A phenylalanine on a loop of the target, a DinB family protein, stood out at this binding site, touched by side chains from two helices of the starting minibinder. The site also included a helical surface and a second loop rich in proline and glycine. All structures and outcomes here were computed, and none was tested by experiment.

Target sequence: MIERDGSRHRARSTRLRRSSEDLAMTQKTMTEKDMFLQTFGHECQTTLKLLKAYPAAKGDYKPHERSRSAKELAWTFVIEQGLVDMALKGKIDFSQPMPKPPANLGEVIAAFENASRETTSKVTSATDDTLNRTLQVPTGPGKVGDLRTMDLLWTTLMDQVHHRGQLSVYTRMAGGKVPSIYGPSADEPWM

Starting binder: SILTFSDLEKIVREYFFGGDDDYSDDEKESETMVLLAILDMLSPETEEEAIEIVKLAKKLFLR

The two are predicted to dock like this:
Amino acid sequence: MIERDGSRHRARSTRLRRSSEDLAMTQKTMTEKDMFLQTFGHECQTTLKLLKAYPAAKGDYKPHERSRSAKELAWTFVIEQGLVDMALKGKIDFSQPMPKPPANLGEVIAAFENASRETTSKVTSATDDTLNRTLQVPTGPGKVGDLRTMDLLWTTLMDQVHHRGQLSVYTRMAGGKVPSIYGPSADEPWM
Amino acid sequence: SILTFSDLEKIVREYFFGGDDDYSDDEKESETMVLLAILDMLSPETEEEAIEIVKLAKKLFLR
Repeated sequence: MIERDGSRHRARSTRLRRSSEDLAMTQKTMTEKDMFLQTFGHECQTTLKLLKAYPAAKGDYKPHERSRSAKELAWTFVIEQGLVDMALKGKIDFSQPMPKPPANLGEVIAAFENASRETTSKVTSATDDTLNRTLQVPTGPGKVGDLRTMDLLWTTLMDQVHHRGQLSVYTRMAGGKVPSIYGPSADEPWM
Repeated sequence: SILTFSDLEKIVREYFFGGDDDYSDDEKESETMVLLAILDMLSPETEEEAIEIVKLAKKLFLR
């Protein structure tokens, strides 16, 4: 590709390149689907990192008797992928049974790994028409609105990140260590 | 008063599944979690607001 890459120091050292990777990147514009898949992939890996760092014996831990347990909180990550699947199919309803919550956190983690891969595959093969289709959902008390499917995908991803933040607090309270997520943490400082 | 997870779960069970229905206990648990995710996204401030949202969801998400 790059002929100015005379590049090659092996015979000549005339390279004044900027990498050819930089040129390739400027040739494509990311679609909204591409941006979602990149973000979803990164965020799910981060969520999985936190889930795997959570003390396995503390799945039933609750910070308060009226709060959900750690494994119930983790199950929301899986259930939200089921909501995404319904949205991609064009209708949110309970005509198909939802998966049964497993008894232990390890099974929840495995289910999340599988569900996140399935969501990646489904969104990758989804058409723009599917992603732009609207769904009737509650939008507040007494209010029904039309929600674009792609907006629901973003909203569920944001809710995953929110709950992941809650799980990091659970992790510390249960005696575990919180891994580095977007930067250093008290338990994993960079410097 | 502050709406806890337990408060919202009771609202879902009473106002979505209340009365006769053919949902199994396992189905109720999982569908409750979907409805709780929707409630989290909408962030109702009062019990009355949460009840209104759940009643709308029942009308929209009929089995």

That phenylalanine was F94, and the second loop included P138 to G142. The binder had three helices and 63 residues, so every residue numbered higher belongs to the target. Each round altered the binder and was compared with the baseline, the best design up to that point.

## Round 1: L42T

L42T was predicted to strengthen binding. On helix 2, the leucine had rested against target P138 and T139, whereas threonine touched only T139. A smaller side chain may have fitted more easily beside this loop, although contacts also changed near the binder's N-terminus. This variant became the baseline.

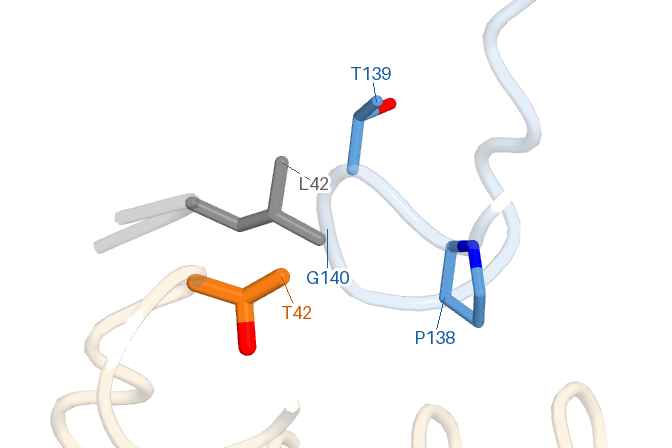
L42T beside target P138, T139 and G140, with the old side chain gray, the new one orange and target residues blue. Only one of the repeated predictions is pictured each time, with dashes for its possible hydrogen bonds; the text goes by what most predictions agree on, which may be fewer bonds.

## Round 2: F5R+D26Y+L60V

F5R+D26Y+L60V was computed to be strongly unfavorable. F5 on helix 1 had lain against target R68, E72, W75 and T76, but arginine found no lasting partner. Y26 traded a salt bridge with K100 for packing on E72, W75 and P101. V60 only grazed the target, where leucine had covered V137, P138 and V144. The binder also shifted, and any of these changes could have contributed.

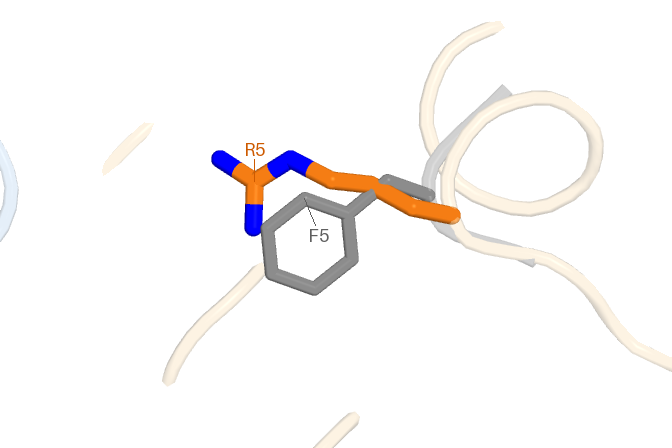
F5R, with the old binder laid onto the new pose and no target residue near enough to draw.

## Round 3: E31R+I53Q+A57S

E31R+I53Q+A57S was predicted to weaken binding. R31 on helix 2 kept the contact with target F94, reached M98 and hydrogen-bonded to the backbone of F94 and Q96. On helix 3, Q53 touched P138 in place of P141, while position 57 still only brushed P138. The binder moved, and placing polar groups beside the prolines may have cost more than the new hydrogen bonds returned.

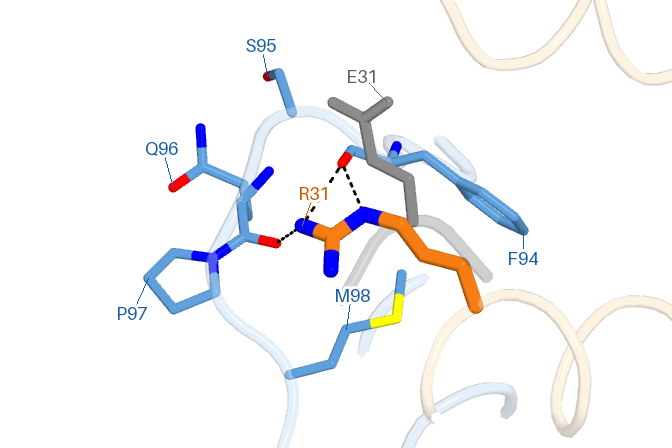
E31R beside the target loop from F94 to M98.

## Round 4: I2L+L3A

With I2L+L3A, predicted binding was essentially unchanged. Position 2 lost a backbone hydrogen bond to target R66, and position 3 remained at the fringe near R68. The N-terminal loop seemed to contribute little, and the baseline stayed as it was.

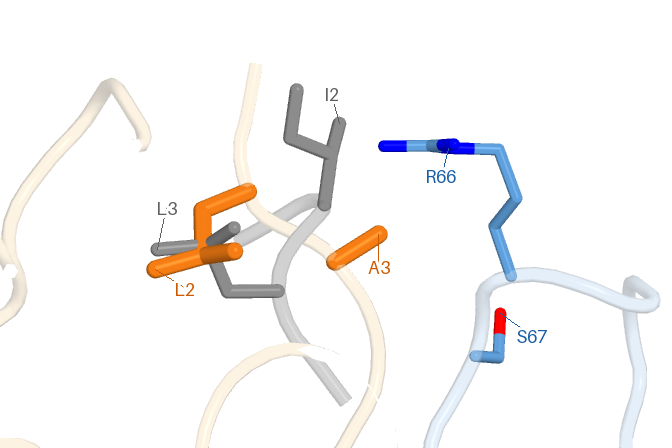
I2L+L3A near target R66 and S67.

## Round 5: E31K+T42A+L60Y

The combination E31K+T42A+L60Y was computed to be favorable. K31 still lay against target F94, and added a hydrogen bond to its backbone and contact with M98. Unlike glutamate, lysine can donate a hydrogen bond to a backbone carbonyl. A42 kept touching T139, while Y60 lay on Q136 and V144 instead of V137, P138 and V144. The pose shifted, and no single substitution could be credited. All three entered the baseline.

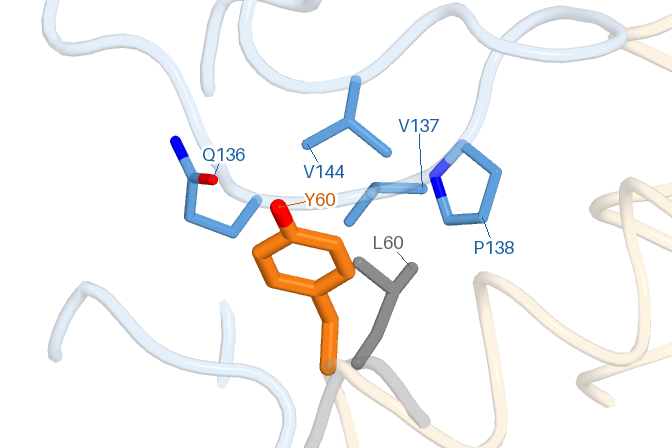
L60Y with target Q136, V137, P138 and V144.

## Round 6: A57W

A57W was predicted to weaken binding greatly. The alanine on helix 3 had sat directly against target P138, and with tryptophan there the binder could not be placed reliably. Most likely a space that suited a methyl group could not take an indole ring.

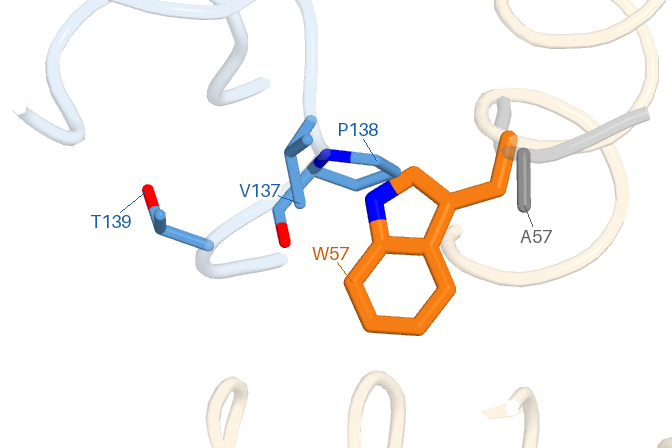
A57W laid onto the earlier pose, beside target V137, P138 and T139.

## Round 7: V34Y+I53L+L62E

V34Y+I53L+L62E came out as highly unfavorable in the computation. V34 on helix 2 had touched target L83 and F94, and tyrosine extended this to I79, G82, M86 and M98. Meanwhile L53 lost P141, E62 scarcely reached F94 where leucine had packed, and K31 no longer lay against F94. The tyrosine's wider reach apparently did not make up for these losses, or itself caused crowding.

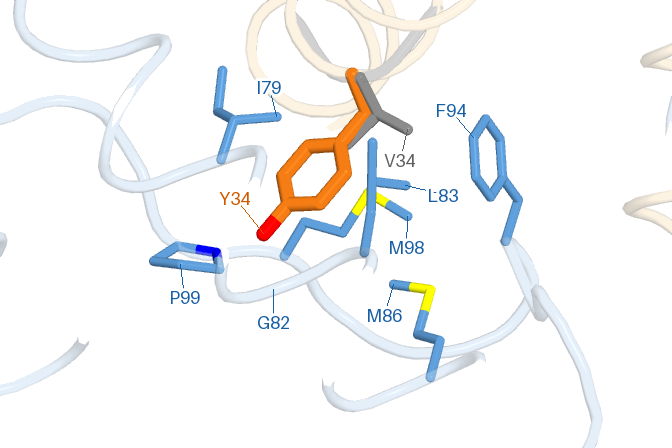
V34Y, with the old binder laid onto the new pose, among target residues including I79, L83, M86 and F94.

## Round 8: E27L+V34Y+R63D

E27L+V34Y+R63D was predicted to weaken binding sharply. L27 made firmer contact with target M98, Y34 kept valine's partners L83 and F94, and position 63 stayed marginal near K91. Apart from D26 losing P101, the contacts offered little explanation. Sharing V34Y with round 7 cast suspicion on the tyrosine without isolating it.

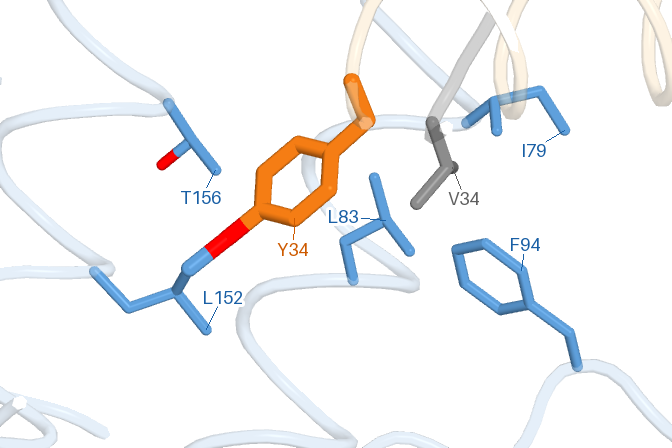
V34Y with target I79, L83, F94, L152 and T156.

## Round 9: A42Y+F61L+R63I

The computed effect of A42Y+F61L+R63I was very unfavorable, with no dependable pose. F61 on helix 3 had bridged both target loops, touching I92, F94, V137 and P138 while its backbone hydrogen-bonded to that of F94. Leucine may have underfilled this space, and tyrosine at 42 may have crowded T139. R63 had only skimmed K91.

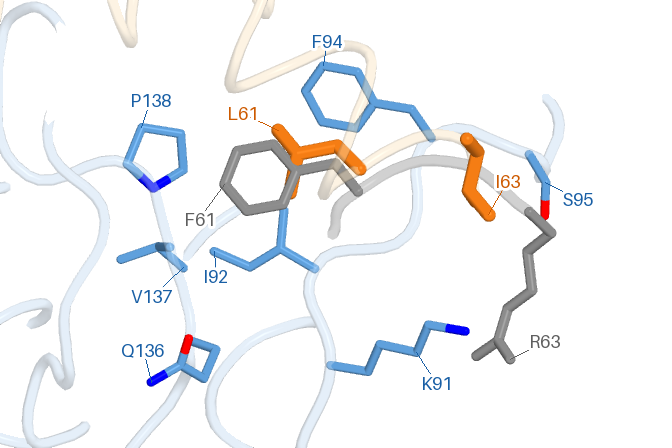
F61L+R63I with target residues including K91, I92, F94 and P138.

## Round 10: E52G

On its own, E52G was predicted to weaken binding severely. The glutamate on helix 3 had leaned on target P141 and hydrogen-bonded to the G142 backbone, and without it no convincing complex emerged. Glycine offers no side chain for either interaction and also tends to destabilize helices.

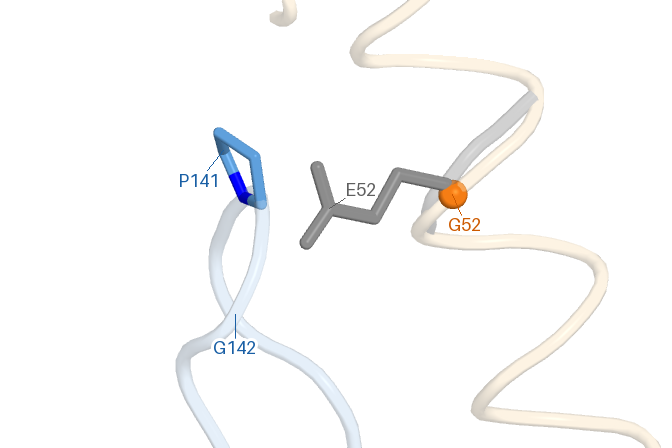
E52G laid onto the earlier pose, next to target P141 and G142.

## Round 11: E29Y+L35E+E52N

E29Y+L35E+E52N was computed to be strongly unfavorable, leaving the binder's position uncertain. E29 had hardly touched target R68, but L35 had packed against F94, where a carboxylate would probably be a poor substitute. Asparagine also shortened and neutralized the side chain that had met P141 and G142. The effects could not be separated.

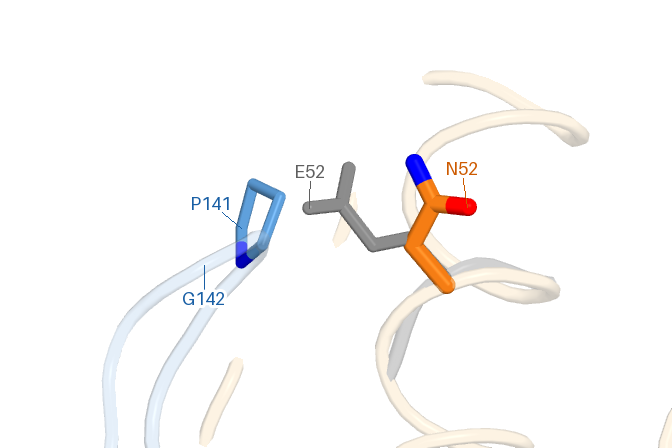
E52N laid onto the earlier pose, near target P141 and G142.

## Round 12: E52D

E52D was predicted to weaken binding by a wide margin. Aspartate kept the charge, the packing on target P141 and the hydrogen bond to G142, so the local contacts did not explain the result. Perhaps holding them with a shorter side chain strained the fit, since contacts along helix 2 also changed.

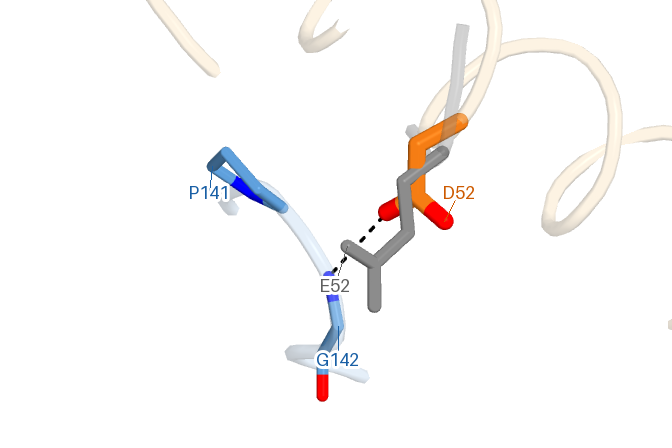
E52D with target P141 and G142.

## Round 13: E29S+E52K

For E29S+E52K, the computed outcome was highly unfavorable, and no reliable pose was found. Given how little E29 had touched target R68, the likelier cause was lysine replacing the glutamate at P141 and G142. That reading agreed with the single substitutions at position 52.

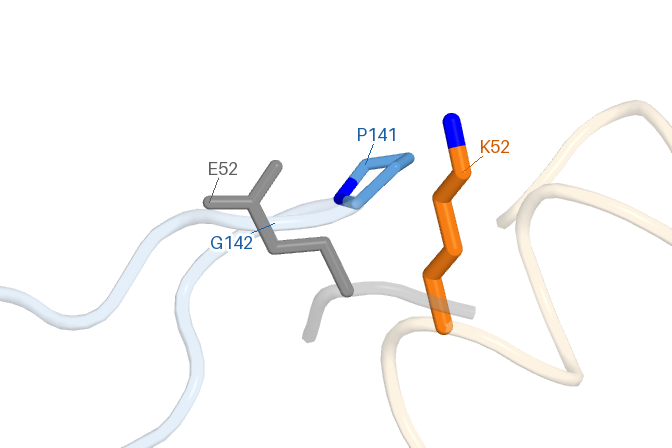
E52K beside target P141 and G142.

## Round 14: L36W+M41V+F61L

L36W+M41V+F61L was predicted to weaken binding greatly, and the binder had no well-defined placement. On helix 2, tryptophan added bulk where L36 had just reached target R68, and valine shortened a side chain that had extended to L147 and T155. F61L again removed the ring between the two loops, though its share of the loss was unknown.

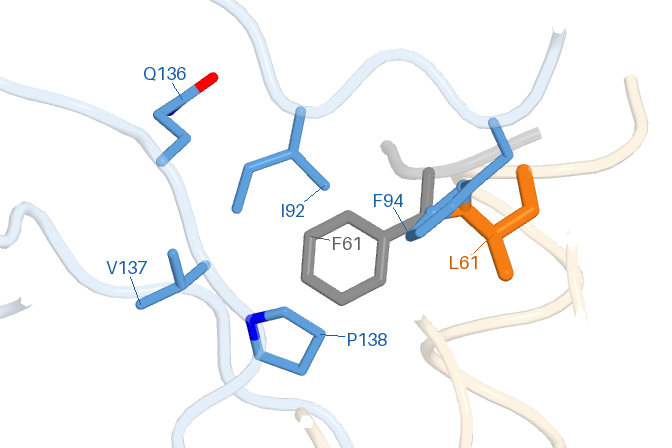
F61L among target I92, F94, Q136, V137 and P138.

## Round 15: D26I+L56F+F61S

D26I+L56F+F61S was computed to be very unfavorable, yielding no trustworthy pose. D26 had touched target P101, and L56 had fitted against P138, G142 and V144, where phenylalanine may have been too bulky. A small, polar serine was also unlikely to replace the packing of F61 against I92, F94, V137 and P138.

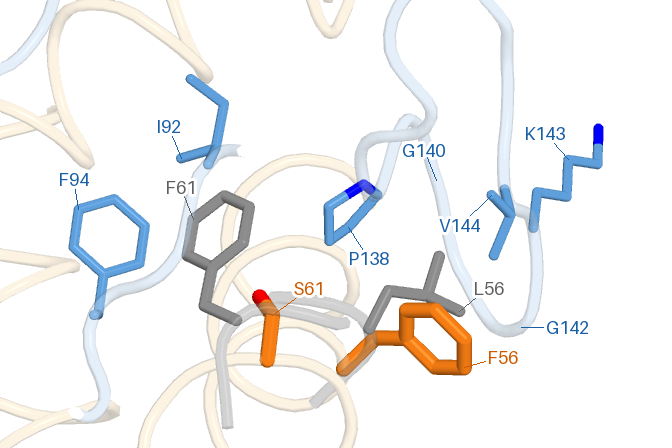
L56F+F61S with target residues including I92, F94, P138 and V144.

## Round 16: A37L+I38V

A37L+I38V was predicted to strengthen binding. On helix 2, alanine had barely reached target D159, whereas leucine lay against both T155 and D159. V38 kept V137 and added P138. Nearby, M33 gained E80 but lost R68, and M41 gained L152. Adding bulk toward the target helix while trimming it toward the loop may have improved the fit, and both substitutions were kept.

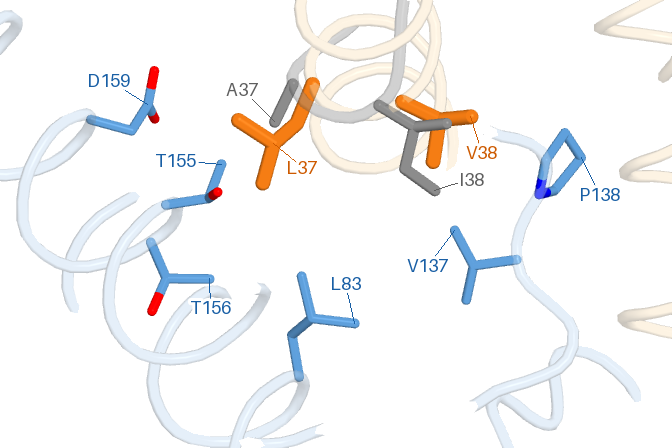
A37L+I38V with target L83, V137, P138, T155, T156 and D159.

## The best design

The round 16 variant ranked highest and was predicted to bind far more strongly than the start, from which it differed by E31K+A37L+I38V+L42A+L60Y.

Final binder: SILTFSDLEKIVREYFFGGDDDYSDDEKESKTMVLLLVLDMASPETEEEAIEIVKLAKKYFLR

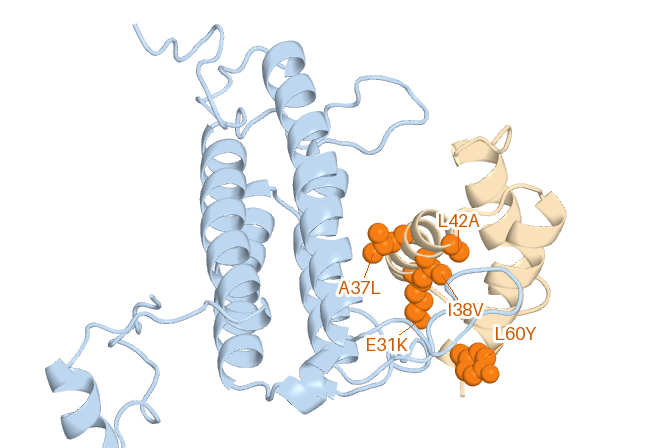
The final complex, with the target pale blue, the binder pale orange and side chains that differ from the start as orange spheres.

The predictions favored a binder that held both target loops. Around target F94, that meant nonpolar F16, V34, L35 and L62, with K31 bonding to the loop's backbone and aromatic F61 spanning across to P138. Along target P138 to G142, they favored glutamate specifically at 52, aliphatic I53 and L56, and small side chains at 42 and 57, with V38 and Y60 alongside. Longer nonpolar side chains at 37 and 41 suited the helical surface around target T155.

The clearest things to avoid were tryptophan at 57 and replacing E52, even with aspartate. Tyrosine at 34 or 42, a charge at 35 and loss of the ring at 61 were also predicted to be unfavorable, though each appeared only alongside other substitutions.